Side-chain substitutions in a minibinder against dihydrofolate reductase

The target is dihydrofolate reductase: MYNGRNKVKICHIVAAGLNGEIGKDNKLLCHIPEDLAYFKKMTLGHAVVMGRKTLESLPNKLSRRAVWEVTNRKHDGSRWYNGLHSALYAASGSCYFLNTNKIWIAGGASIYEQTNDIVDEVYLTRIHHEFPDADSFYKIPEGFVFEGYTERTLEHFPEERFLEDKLSLDTWKVTFEKWVRVDSWKNK

The starting binder, and initial reference, is: EPRQLHDYFSKLNEKQIDQYIDFFKKGGISDKNAALLKKYLLKAKGSKDEKDAMRIFQEYRKEKAKLGPFWKSKAELGPFSDVSPKDFLNN

Computed backbone of the complex, before any changes:
């Protein structure tokens, strides 16, 4: 994909626990304001592709982005692009108007899985905590290697419901990782 | 392939063009940029081939550069249109 000069990259952006946990009952596992700010920073001015349930789970409206919602609703008259393939077409076209070179895929789990074979980069916010009740997971696709960090490590004070002691000062380490496809990078 | 401008935009009807622009409007595209975008989507619909479509979009970029910001400002969008932890904290 090209926006006139540069190939457009398809990127996953995702926050996950230590075991790849991303959600429970179609909801985010926890609230990390700095990660929501990071999500805005990275996606601002860009095309974003995401599932309807994920979009509905966000606490804020996604302004200043071209959001391409994937839905299975067959008779949604306001949507001419209902499937993932159609949403990717629309997002690709929007890169020319936005003058951007990335398409951000922002979940949920099914959307990440369906795009694993085309993703070029993964931007993973790693929450250094285990979430044993999670029912949705993210896995770095095969052929990807850690490239480095894109932001400062954060010490997050967890929500009270995660604390054994309400007076605890324990924090969760949060790292902002970039992963890249090695086979794509090393293409002979 | 999804990257072919002519193949994609030449198949859009007028309703689909309006819906395409509406997604930018939901994101807060400025009125001037929305009008320019509609003008150039209609031109791209009439493109003859990929080379013609690319010429049309390069012309669009030249015209876009003469307009103000692509997106409405935070003030124009209203106090709750894009509330995030970072914006709230003024960090």
């Amino acid at each position: 994909m090209y926006n006139g000069r540069n190939k457009v990259k398809i990127c996953h952006i995702v926050a996950a626990g230590l075991n790849g946990e991303i959600g429970k009952d179609n909801k985010l596992l926890c609230h990390i304001p700095e990660d929501l700010a990071y999500f805005k920073k990275m996606t601002l001015g860009h095309a974003v592709v995401m599932g309807r349930k994920t979009l509905e789970s966000l606490p804020n409206k996604l302004s200043r982005r071209a959001v391409w919602e994937v839905t299975n609703r067959k008779h949604d008259g306001s949507r001419w692009y209902n499937g993932l393939h159609s949403a990717l077409y629309a997002a690709s076209g929007s890169c020319y108007f936005l003058n951007t070179n990335k398409i951000w895929i922002a979940g949920g789990a099914s959307i990440y899985e369906q795009t694993n074979d085309i993703v070029d980069e993964v931007y993973l916010t790693r929450i250094h905590h285990e979430f044993p009740d999670a029912d949705s997971f993210y896995k770095i696709p095969e052929g990807f290697v850690f490239e480095g960090y894109t932001e400062r490590t954060l010490e997050h004070f967890p929500e009270e419901r995660f604390l054994e002691d309400k007076l605890s000062l324990d924090t969760w380490k949060v790292t902002f990782e970039k992963w890249v496809r090695v086979d794509s990078w090393k293409n002979k | 392939e999804p990257r072919q401008l002519h193949d994609y935009f030449s198949k859009l009807n007028e309703k689909q063009i309006d819906q395409y622009i509406d997604f930018f409007k939901k994101g807060g595209i400025s009125d001037k940029n929305a009008a320019l975008l509609k003008k150039y989507l209609l031109k791209a619909k009439g493109s003859k081939d990929e080379k013609d479509a690319m010429r049309i979009f390069q012309e669009y970029r030249k015209e876009k550069a003469k307009l103000g910001p692509f997106w409405k400002s935070k003030a124009e969008l209203g106090p709750f249109s894009d509330v995030s932890p970072k914006d709230f904290l003024n960090n």

Every structure and effect on binding here is a computed prediction, presumably a reasonable guess, and none has been measured.

Is P85F predicted to be beneficial, detrimental or neutral? Detrimental, so the reference stays. The binder's loop residue P85 rests against target P33, whereas phenylalanine finds no lasting partner and the binder shifts. Proline's compact ring or its restraint on the backbone may help position this loop.

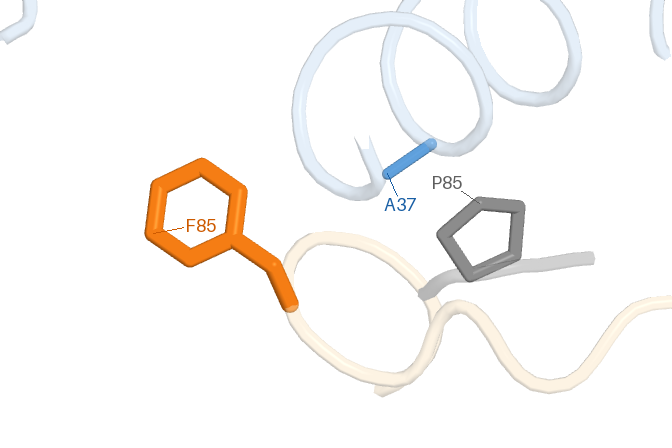
P85F near target A37, with the old binder overlaid on the new pose, the old side chain gray, the new one orange and target residues blue. The close-ups each come from a single predicted structure, whose polar contacts are dashed; the text goes by what most predictions agree on, which may be fewer bonds.

Should we expect R3F to leave binding intact or change it? Change it, much for the better in the prediction, and this mutant becomes the reference. Arginine in this binder loop only grazes target Y96. Phenylalanine lies against target Y89, S92, G93 and Y96 as the pose adjusts. A flat, nonpolar ring probably suits this helical surface, where glycine leaves room between the tyrosines.

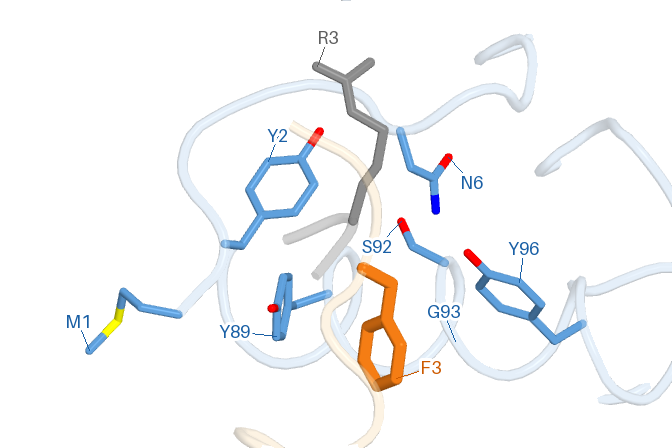
R3F with target Y89, S92, G93 and Y96.

In predicted binding, is W71Q an improvement or a regression? A large regression, and W71 is kept. From a binder loop, the tryptophan touches target G45, R64, R65 and L98. With glutamine, the binder cannot be placed reliably, so there are no new contacts to interpret. The broad indole ring likely provides an anchor that a smaller, polar amide cannot.

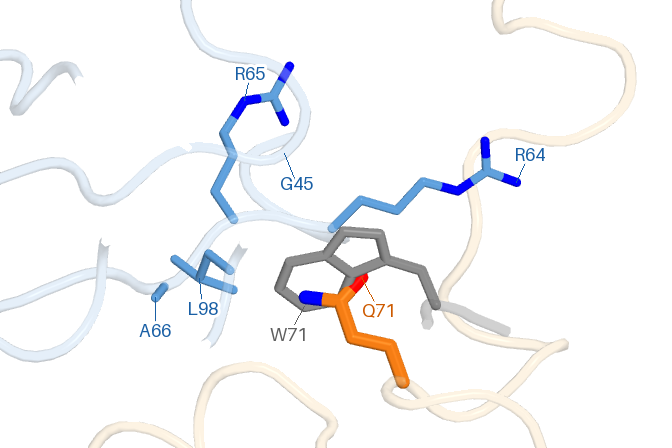
W71Q with target G45, R64, R65 and L98.

If we swap in F88D, does the binder hold the target any differently? Yes, it is predicted to hold on better, and F88D joins R3F in the reference. Phenylalanine at this loop position has no stable contact, while aspartate forms a salt bridge with target R64. The pose shifts too, bringing binder L77 and S81 to target S63 and binder F80 to the backbone of target K61. Pairing opposite charges plausibly helps settle the whole loop.

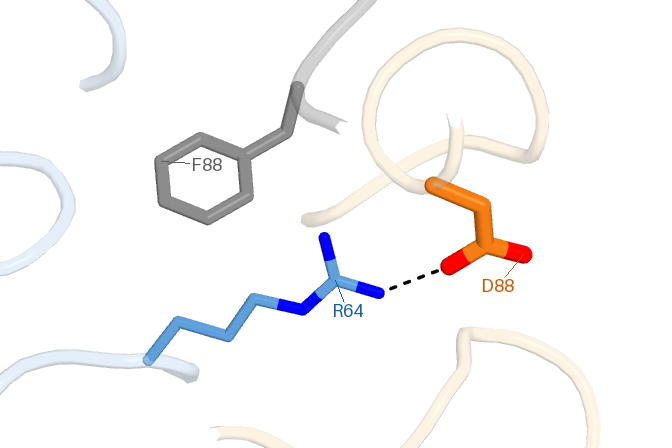
F88D with target R64, the old binder overlaid on the new pose.

How does L41W alter the interaction? The modelled interaction is diminished, so leucine stays. Both side chains reach target F97 from binder helix 3, but with tryptophan, binder F3 loses touch with target Y89 and G93, and binder Y8 rearranges its contacts. The extra bulk may disturb the surrounding packing.

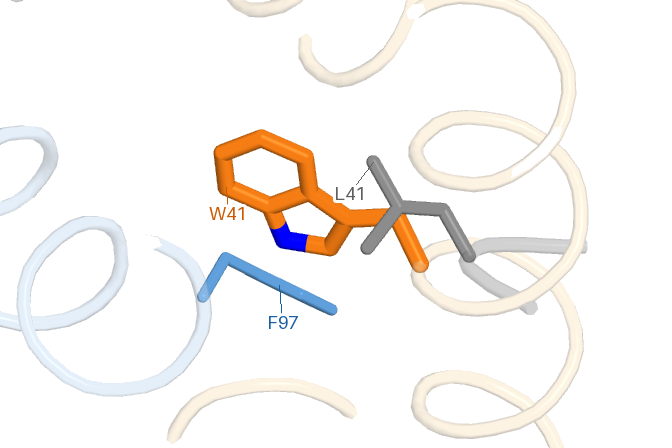
L41W with target F97.

How does the R61P mutant bind compared with the reference? It is predicted to bind about as well, and is not carried forward. Neither residue at this position in binder helix 4 engages the target steadily. Elsewhere, binder F3 gains a backbone hydrogen bond to target Y2, while binder L5 leaves target Y96. Proline often disrupts helices, but no net cost is apparent here.

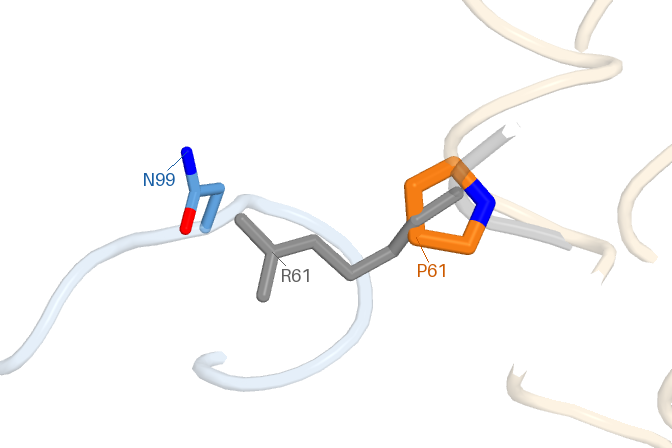
R61P with target N99.

Which label fits F9R: beneficial, detrimental or neutral? Strongly detrimental in the prediction, so the reference stands. F9, in binder helix 1, packs against target F97, and arginine keeps no steady contact. A charged group is presumably a poor replacement for a ring beside this hydrophobic residue.

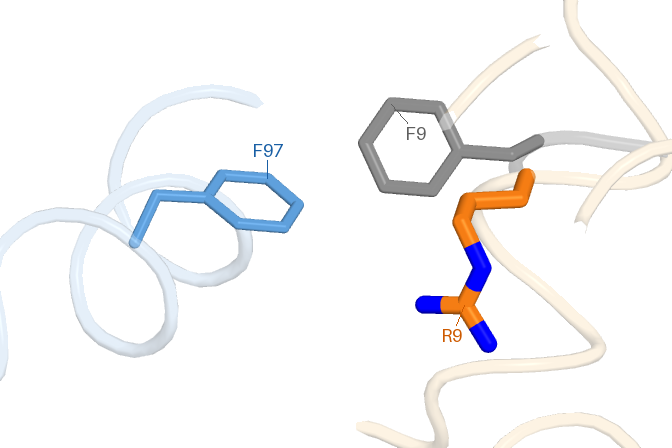
F9R with target F97.

Would Q19H leave binding intact or change it? Predicted binding is essentially intact, and the reference keeps Q19. In binder helix 2, glutamine hydrogen-bonds to the backbone of target S78 and leans on target W80. Histidine gives up the bond but touches both residues, which suggests that this particular bond is replaceable.

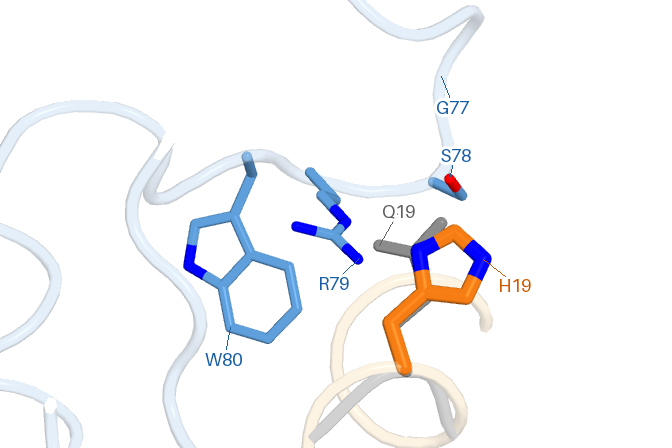
Q19H with target S78 and W80.

Is D88W an improvement or a regression over the reference? A predicted regression, so aspartate remains. The salt bridge to target R64 disappears, and tryptophan finds no steady contact in return. Binder L77 and F80 also lose their contacts with target S63 and K61, respectively. Both aromatic residues tried here fare worse than aspartate, so charge seems more useful than nonpolar surface.

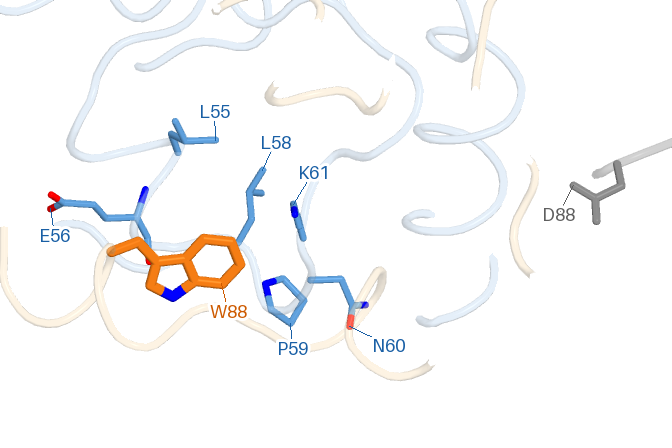
D88W with target L55, E56 and L58 through K61, the old binder overlaid on the new pose.

With F9M swapped in, does the binder's hold change? Yes, it is predicted to loosen greatly, and F9 stays. Methionine fails to maintain the contact with target F97, and binder L5 comes away from target Y96. Since this nonpolar replacement fails as arginine does, charge alone cannot explain both losses. The position probably needs the shape and rigidity of the aromatic ring.

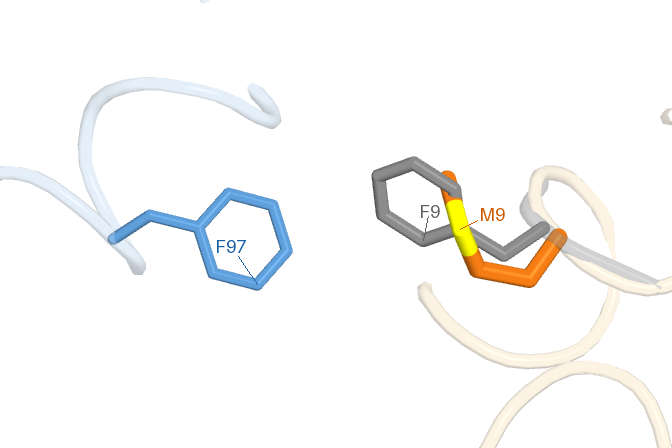
F9M with target F97.

What does Y20L do to the interaction? The computed interaction is greatly diminished, so tyrosine is retained. From binder helix 2, Y20 contacts target W68, W80 and A90 and hydrogen-bonds to the backbone of A90 and S94. Leucine keeps only the tryptophan contacts, the pose moves, and binder K64 loses its hydrogen bond to target F97. Tyrosine likely matters for both its reach and its hydroxyl group, though this mutant cannot separate them.

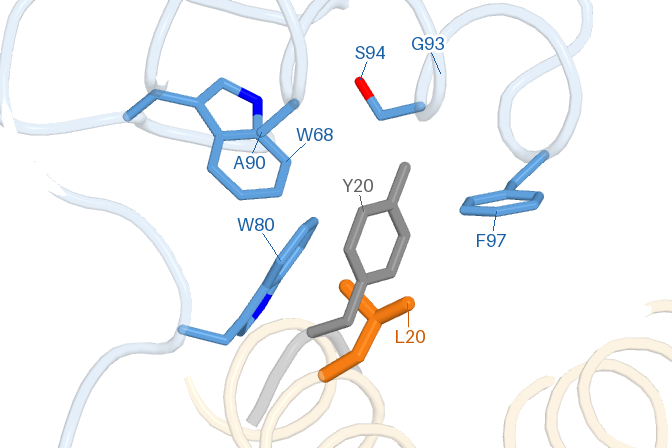
Y20L with target W68, W80, A90 and S94.

Compared with the reference, how does the F23P mutant bind? More tightly, by prediction, and it becomes the reference, carrying R3F and F88D along. Phenylalanine in binder helix 2 touches target W68 and R79, while proline fits against target A66, W68 and Y81. Binder D22 gains a salt bridge with target R79, and binder Y8 and Q19 gain hydrogen bonds to target W80 and Y81. Despite proline's usual cost in a helix, its small ring may let these neighbors approach more closely.

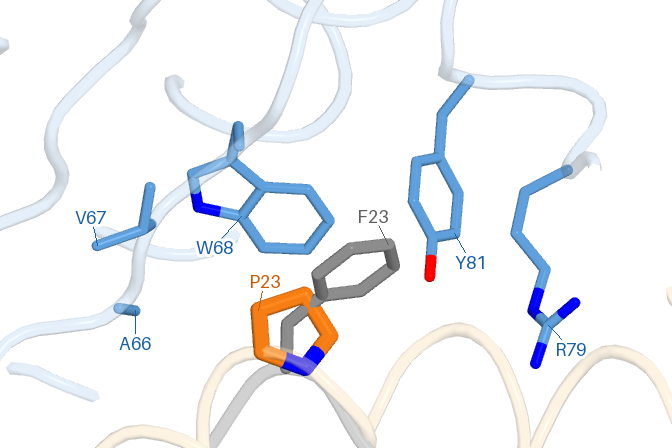
F23P with target A66, W68, R79 and Y81.

Is V83D best called beneficial, detrimental or neutral? Neutral in the prediction, and it is not adopted. Valine in this binder loop has no steady partner, whereas aspartate forms salt bridges with target K40 and R64 and a backbone hydrogen bond to target S63. However, binder K74 now lies near those same positive residues. That repulsion, or the cost of stripping water from aspartate, may cancel the gain.

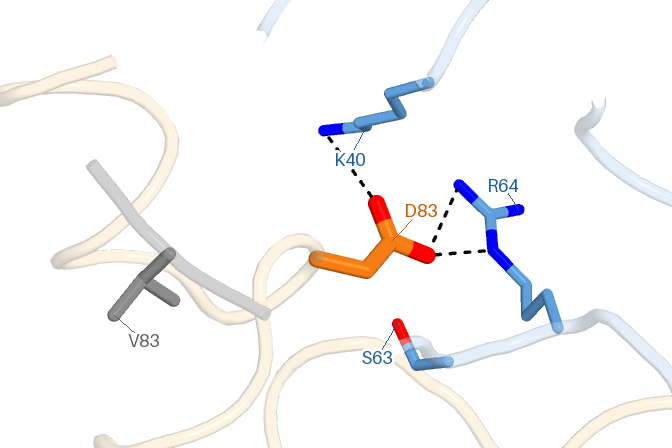
V83D with target K40, S63 and R64, the old binder overlaid on the new pose.

Should F24L be expected to preserve binding or change it? Modelled binding is roughly preserved, and the reference is unchanged. Phenylalanine in binder helix 2 meets target W68, S94, F97 and L98, while leucine meets only target A66. The contacts do not explain why giving up this packing costs so little.

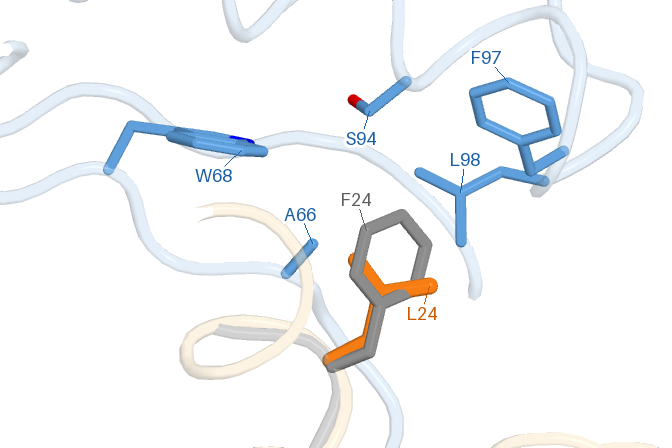
F24L with target A66, W68, S94, F97 and L98.

Does F80Y improve on the reference or fall behind it? Neither: it is predicted to perform on par, and F80 stays. Phenylalanine in this binder loop just brushes target K61, and tyrosine makes a backbone-to-backbone hydrogen bond with it. That bond does not use the added hydroxyl, which may be why little changes.

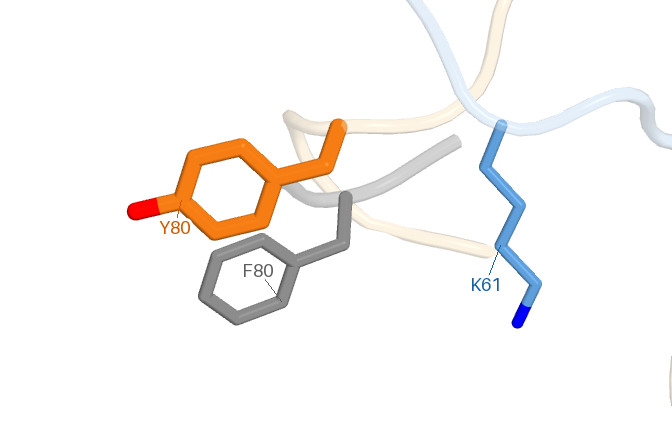
F80Y with target K61.

The best design overall combines R3F, F23P and F88D, and is predicted to bind far better than the start: EPFQLHDYFSKLNEKQIDQYIDPFKKGGISDKNAALLKKYLLKAKGSKDEKDAMRIFQEYRKEKAKLGPFWKSKAELGPFSDVSPKDDLNN

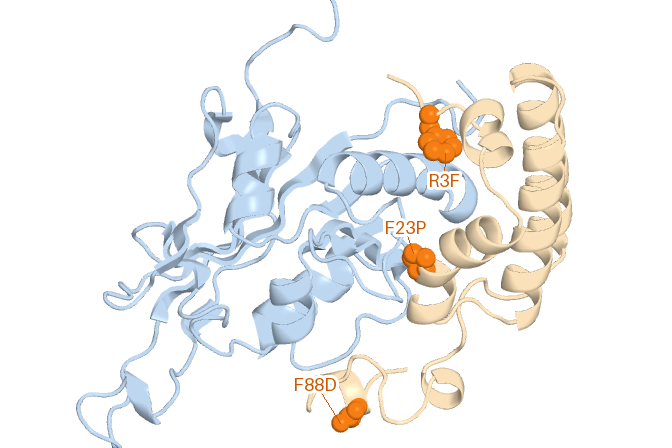
The final complex, with the target pale blue, the binder pale orange and the side chains from R3F, F23P and F88D as orange spheres.

The predictions favor a binder that covers the target's hydrophobic surface around W68, W80 and Y89 through L98 with well-fitted rings. On the binder, that means phenylalanine at positions 3 and 9, a hydrogen-bonding tyrosine at 20 and tryptophan at 71. Compact proline is preferred to phenylalanine at 23 and 85. Aspartate is favored at 88, near the target's basic patch, although its salt bridge to target R64 is not evident in the final complex.

Binder positions 19, 24, 61, 80 and 83 tolerate the substitutions tried without a predicted gain, even where new salt bridges appear. The predictions argue against replacing the aromatic residues at binder positions 9, 20 and 71, even with nonpolar side chains in the case of 9 and 20, and against putting bulky aromatic rings at 41, 85 or 88.